# Variants of a nanobody against Porphyromonas shikimate dehydrogenase

The starting design was a nanobody that sat on a largely helical patch of its target, shikimate dehydrogenase from Porphyromonas, touching it with all three CDR loops and a little of the framework.

Target sequence: MRVTRKYGLIGKGISYSRSPEIWQELWQKEGVGDCSFEIIDTDNPQSIIQQFRLDPSWYGLMVTTPYKETVLPLLDTLSIEAQEVGAVNAIAKSNGSLIGYNTDIAGFLAPLEGYLLEGNALVLGSGGASKAVRYALKSIGMNVAIVSRSPREGELSYNEVTTSYLASTRIIVNATPLGGPLFPDRCPDIPYSALTDKHILYDLSYLPPLRFLSVAPATCIKINGEDMLRAQAGVANGIFQRLGK

Starting nanobody: QVQLVESGGGLVQAGGSLRLSCAASGRTLSIFNMGWYRQAPGKQRELVAAINRGGSTVYGDFVKGRFTISRGNAKNTVYLQMNSLSVEDTAVYYCAAALSAETYEEARDASTYDYWGQGTQVTVSS

In silico complex, binder last:
């Protein structure tokens, strides 16, 4: 197997990332055999980005924790969404310029392409993942409410997520660790019996047991975080292939 | 998969107006960055206008303020309002969609778009 196009992921503490597996599967489905994906666990993202800029065999660079925000000054331009979010997860090259993207936005949205998205959105949890999801849902014109255990101004408590509230809700996103491997017997405290085939349940977790999805009625539309993880890589691959050299 | 359908084309006199529409049956266009392209006989396909999912717009240089791209209220339809039409605007107009294509340079590159409509003919008579 001859590798002519190199890709990588930079971050810290990321030796167990699933990205190499996901990217190899993506390329296999496309019949691509000349690409490689490397985990680059580093304390010095600036050095890696400099190498990326100068090495013509290097076609794309993914970025994860903790560098998504700190790489911005090292880039020449940003996509509109990367600028609005203030974070980059993908760096491409074009005509000697480094361009920062945030494919998590498109990656979150891609599994939704087959559905009418009328109604309100709920995002369960107020951490960092909920911010990106809120931005994505707002960008497509939905009214978005954040639900948390200690709500700030403009947020909802779980007590406010009533059967009546869910009647106008189209999408419910689990941005909490509940129902995933850390809290397998828990799930967000909402009235699951009020959910119908008009509700999309979207769990950002992809590791079992995915209890948020399993406790909901079988008639609900169910999306897990593996769909997002794969979609964001697919979007990034499309950018890299279009711009590549 | 997404099937884009254009409508609103036809014959119009120079100086006139047309409004083109693009929709996808039973699906939302709100997650897509959208574009209008045109192709006249013997010419390359060229960007007319693009609108990202957040509402920011770009236009081809030849538009010179005459055309406006917009989304409908529910974001299920994308429009191109064409005013002050001239014979040089005669072309097949295509709607296109992509999950990416946020920058002006990306919107101008037709290879960026994943989905294309079949096109609608606009003919401007003198």

Residues are numbered sequentially along each chain, not by an antibody scheme. In CDR1, S30 rested on target I140, I31 on target L109 and E113, and F32 on E113 too. R53 in CDR2 formed a salt bridge with target E81, while framework K75 hydrogen-bonded to the backbone of target S139. In CDR3, E102 lay against target S79 and E81, E106 engaged target Y101 and R242, and T112 leaned on that same arginine.

All the structures and outcomes here were predicted by computer, and none was measured at the bench. Each candidate was built on, and compared with, the best design so far, which we will call the incumbent.

1. The first candidate, Y115W, was a poorer predicted binder. This CDR3 tyrosine had only grazed target E113, and with tryptophan the nanobody could not be placed reliably on the target. The larger ring may have been hard to accommodate, but so faint a contact explained little.

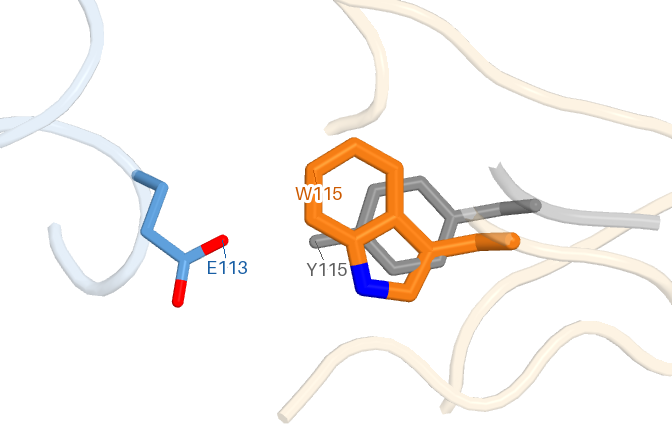
The Y115W mutation, with the old side chain in gray, the new one in orange and target E113 in blue. Only one of the repeated predictions is pictured each time, with dashes for its possible hydrogen bonds; a bond that most other predictions lack is treated as absent in the text.

2. Next came T28N, L99I and E102D together, and predicted binding was unchanged. Binder residue 28 traded a glancing contact with target Y115 for one with E113, and isoleucine at 99 settled more firmly on target A106 and A110. The binder's D102 made hydrogen bonds to the backbone of target I80 and E81, yet still held a negative charge near the acidic E81. The starting design remained the incumbent.

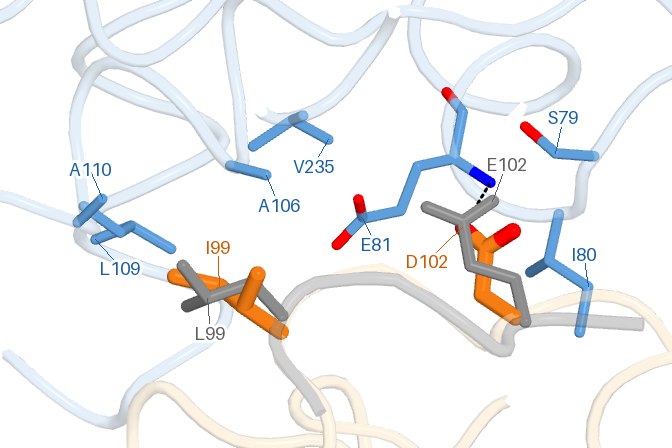
E102D and L99I, with target S79, I80, E81, A106, L109, A110 and V235.

3. With L99T, predicted affinity decreased sharply. The CDR3 leucine had brushed target A106, A110 and V235, all nonpolar, whereas the threonine variant gave no dependable binding arrangement. Those light contacts did not account for so large a loss.

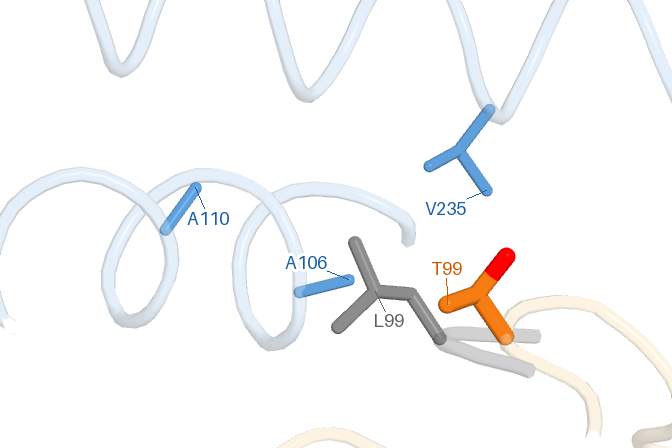
L99T beside target A106, A110 and V235.

4. T112V was computed to be neutral and was not kept. Valine lay against target R242 just as this CDR3 threonine had, although binder E102 lost its packing against target S79. Valine has nearly the shape of threonine without the hydroxyl, so that hydroxyl probably contributed little.

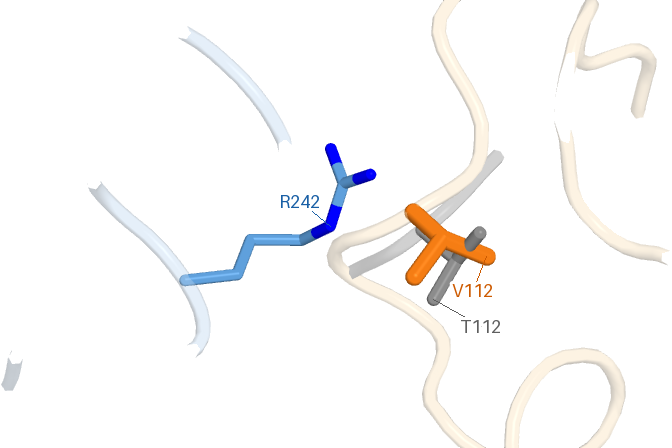
T112V next to target R242.

5. S100L was expected to reduce affinity greatly. The small CDR3 serine had sat just within reach of target V235, I239 and R242, along one helix, and with leucine no trustworthy complex emerged. One reading is that the gap between loop and helix was too narrow for a bulky side chain, even with hydrophobic neighbors.

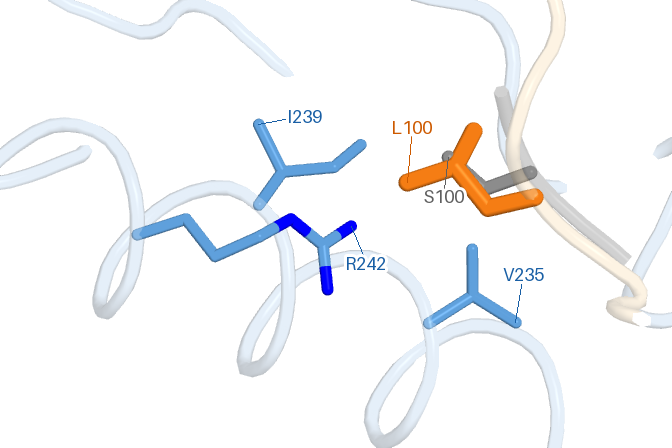
S100L with target V235, I239 and R242.

6. With T112Q, predicted binding was reduced. Threonine had rested against target R242, while glutamine left the nanobody's placement uncertain. Since valine had been tolerated, we might infer that this position suited a short, branched side chain better than a long, flexible one.

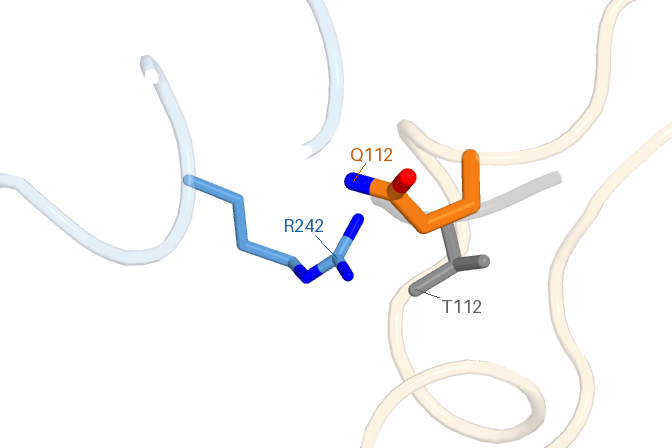
T112Q next to target R242.

7. E102P was a far better predicted binder. Glutamate had hydrogen-bonded to target S79 but sat close to the like charge of target E81. With proline, the binder's backbone hydrogen-bonded to that of target I80, and the whole nanobody shifted. Binder T28 gained a backbone hydrogen bond to target E113 and binder N52 bonded to target E84 and Y135, while binder R53 left target L109. Relief of charge repulsion is a plausible cause, since the aspartate candidate had also bonded to I80 with no predicted gain. This candidate became the incumbent.

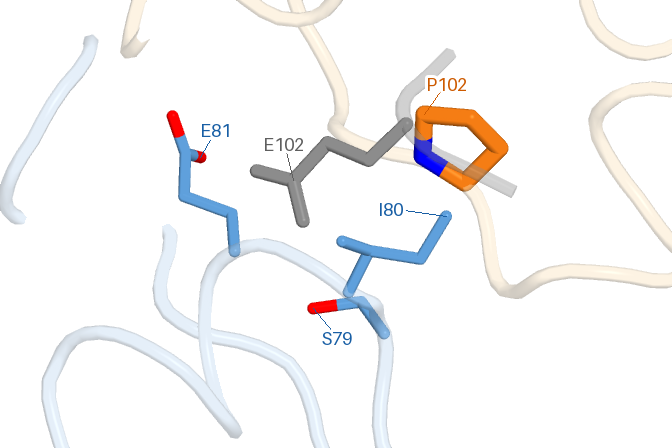
E102P alongside target S79, I80 and E81.

8. The combination of A101L, P102L and T103M was computed to be strongly unfavorable. Binder residue 101 spread from target E81 onto S79 and I80 as well, residue 102 lost its backbone bond to I80, and residue 103 exchanged target T77 for target I99. The hydrogen bonds from binder T28 to target E113 and binder N52 to target E84 also went. Added bulk may have displaced the loop, but no single mutation could be blamed.

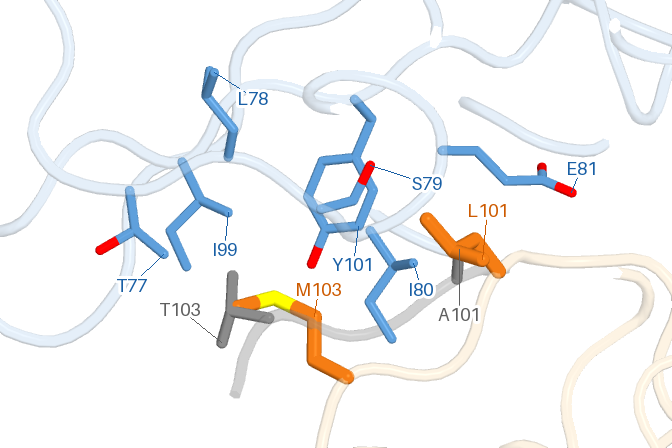
T103M and A101L among target T77, L78, S79, I80, E81, I99 and Y101.

9. With P102L alone, predicted affinity decreased. Leucine kept the backbone bond to target I80, and binder T112 regained target R242, but binder R27 and T28 lost their hold on target E113, as did binder R53 on target I105. Proline's rigidity may have helped to orient the nanobody. The drop was smaller than the previous one, suggesting that A101L, T103M or both had carried a further cost.

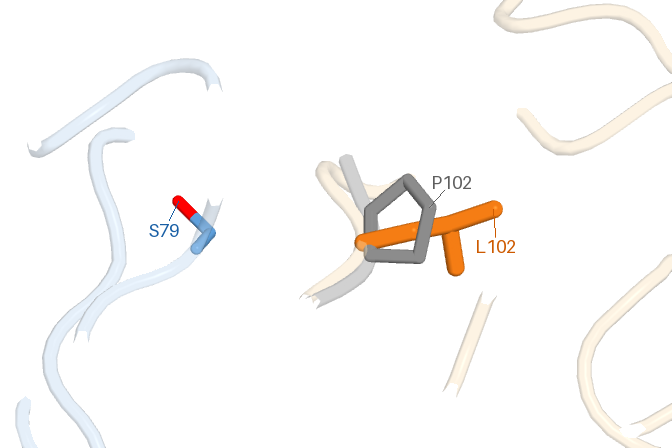
P102L near target S79.

10. When F32Y, A98T and P102L came together, predicted binding was improved. F32 had no stable target contact in the incumbent, whereas tyrosine lay against target E113 and hydrogen-bonded to it. Binder residue 98 had no lasting contact before or after, and residue 102 kept its backbone bond to target I80. Binder N52, L99 and T112 gained packing, while T28 and N52 lost hydrogen bonds. Because P102L alone had been unfavorable, the gain presumably came from the other mutations, with the tyrosine hydroxyl a likely but unproven source. All three passed into the new incumbent.

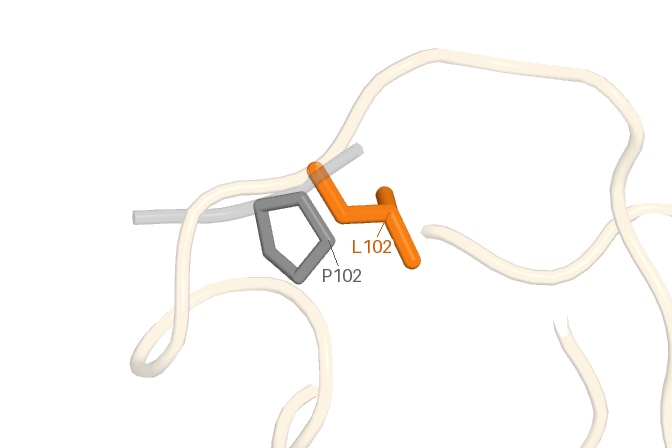
P102L, with no target residue near enough to be drawn.

11. R27N, N52S and S111G left predicted affinity about where it was. Binder residue 27 gave up a salt bridge with target E113 for a faint touch on G114, residue 52 loosened against target I80, and residue 111 still skimmed target R242. Binder Y32 also lost its packing against E113. These contacts seemed dispensable, unless opposing effects had canceled, and the incumbent stayed.

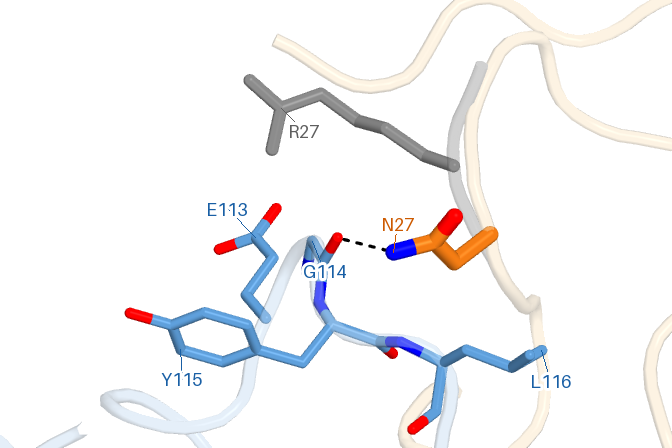
R27N with target E113, G114, Y115 and L116.

12. A107L was expected to enhance affinity. This CDR3 alanine had made no consistent target contact, and leucine just reached target I80. A longer nonpolar side chain may have helped cover that isoleucine or steadied the loop, though the contact alone was too slight to explain the gain. The mutation was carried forward.

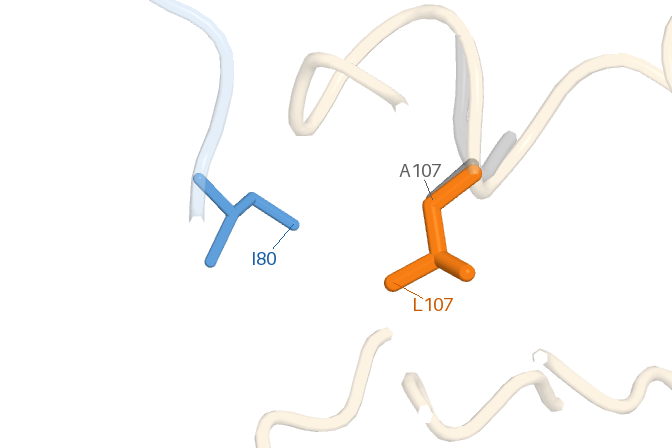
A107L beside target I80.

13. The candidate bearing Y32F, R53Q and S56G was a poorer predicted binder. Phenylalanine lost the hydrogen bond and packing with target E113, glutamine replaced the salt bridge to target E81 with a hydrogen bond to target S139, and glycine dropped a light touch on target I80. Binder T28 and N52 gained hydrogen bonds, but K75 came away from target S139 and I140. Losing the tyrosine and arginine as partners for the target's glutamates may have mattered, although the mutations were not tested separately.

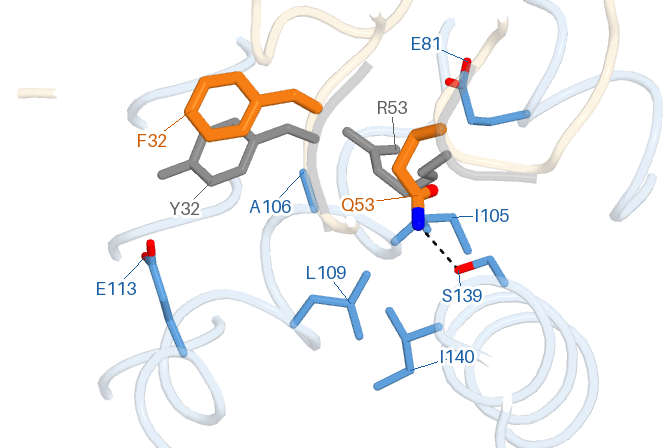
R53Q and Y32F, with target E81, I105, A106, L109, E113, S139 and I140.

14. R27Y made no appreciable difference to predicted binding and was not adopted. Arginine had formed a salt bridge with target E113, while tyrosine simply lay over target E113 and G114. As in candidate 11, this salt bridge appeared optional, perhaps because ion pairs exposed to water often add little.

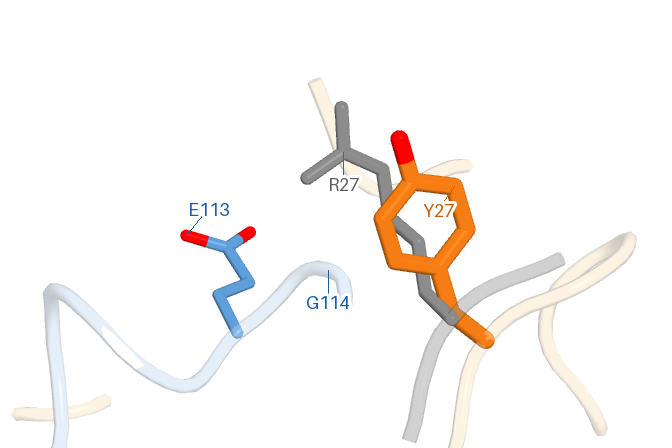
R27Y against target E113 and G114.

15. With L99S, predicted binding was unchanged, and the incumbent stood. Leucine had rested on target A110, and serine only brushed target A106. That hydrophobic contact therefore seemed unnecessary here. The contacts did not explain why threonine had fared so much worse, though it was tried in a different background.

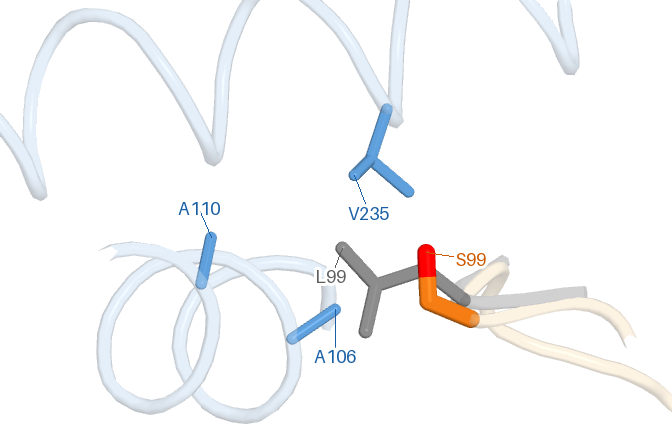
L99S beside target A106, A110 and V235.

16. A101I was computed to be highly unfavorable. The binder's alanine had sat against target Y101, and isoleucine pressed on target N102, T103 and A106 as well. Binder S30 and I31 gained contacts with target I140, but binder R53 left target A106 and binder K75 lost target S139 and I140. The larger side chain probably acted as a wedge, adding local contact while disturbing the fit elsewhere.

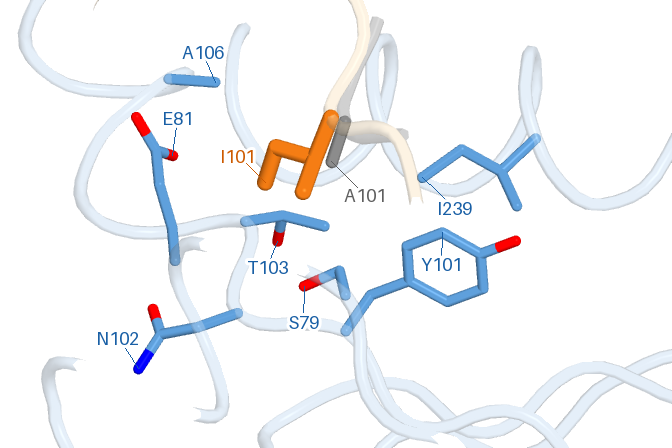
A101I among target S79, E81, Y101, N102, T103, A106 and I239.

The best design overall was candidate 12, which differed from the start by F32Y, A98T, E102L and A107L. It was a far better predicted binder than the starting design, and its interface was modeled with confidence.

Final nanobody: QVQLVESGGGLVQAGGSLRLSCAASGRTLSIYNMGWYRQAPGKQRELVAAINRGGSTVYGDFVKGRFTISRGNAKNTVYLQMNSLSVEDTAVYYCAATLSALTYEELRDASTYDYWGQGTQVTVSS

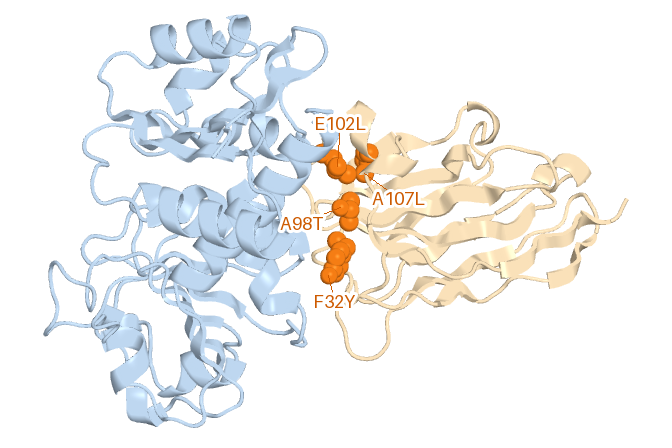
The whole final complex, with the target in pale blue, the binder in pale orange and the side chains that differ from the start as orange spheres.

So what did this target want from a binder? The predictions favored partners for its charged residues: a tyrosine at binder position 32 for target E113, an arginine at 53 for target E81, and a glutamate at 106 for target R242 and Y101. The first two were changed only alongside other mutations. Binder E106 was never varied, nor were S30, I31 and K75, which covered target L109, S139 and I140, so their roles rested on the modeled structure alone.

In CDR3, the predictions favored an uncharged residue at 102, with its backbone bonded to target I80. Proline did better in the direct comparison, though leucine served in the best design. They also favored leucine at 107, small side chains at 100 and 101, and a short, branched one at 112, while position 27 in CDR1 was permissive. They argued against an acid at binder position 102 facing target E81, extra bulk at 100 or 101 and, at least in the starting design, threonine at 99, glutamine at 112 and tryptophan at 115.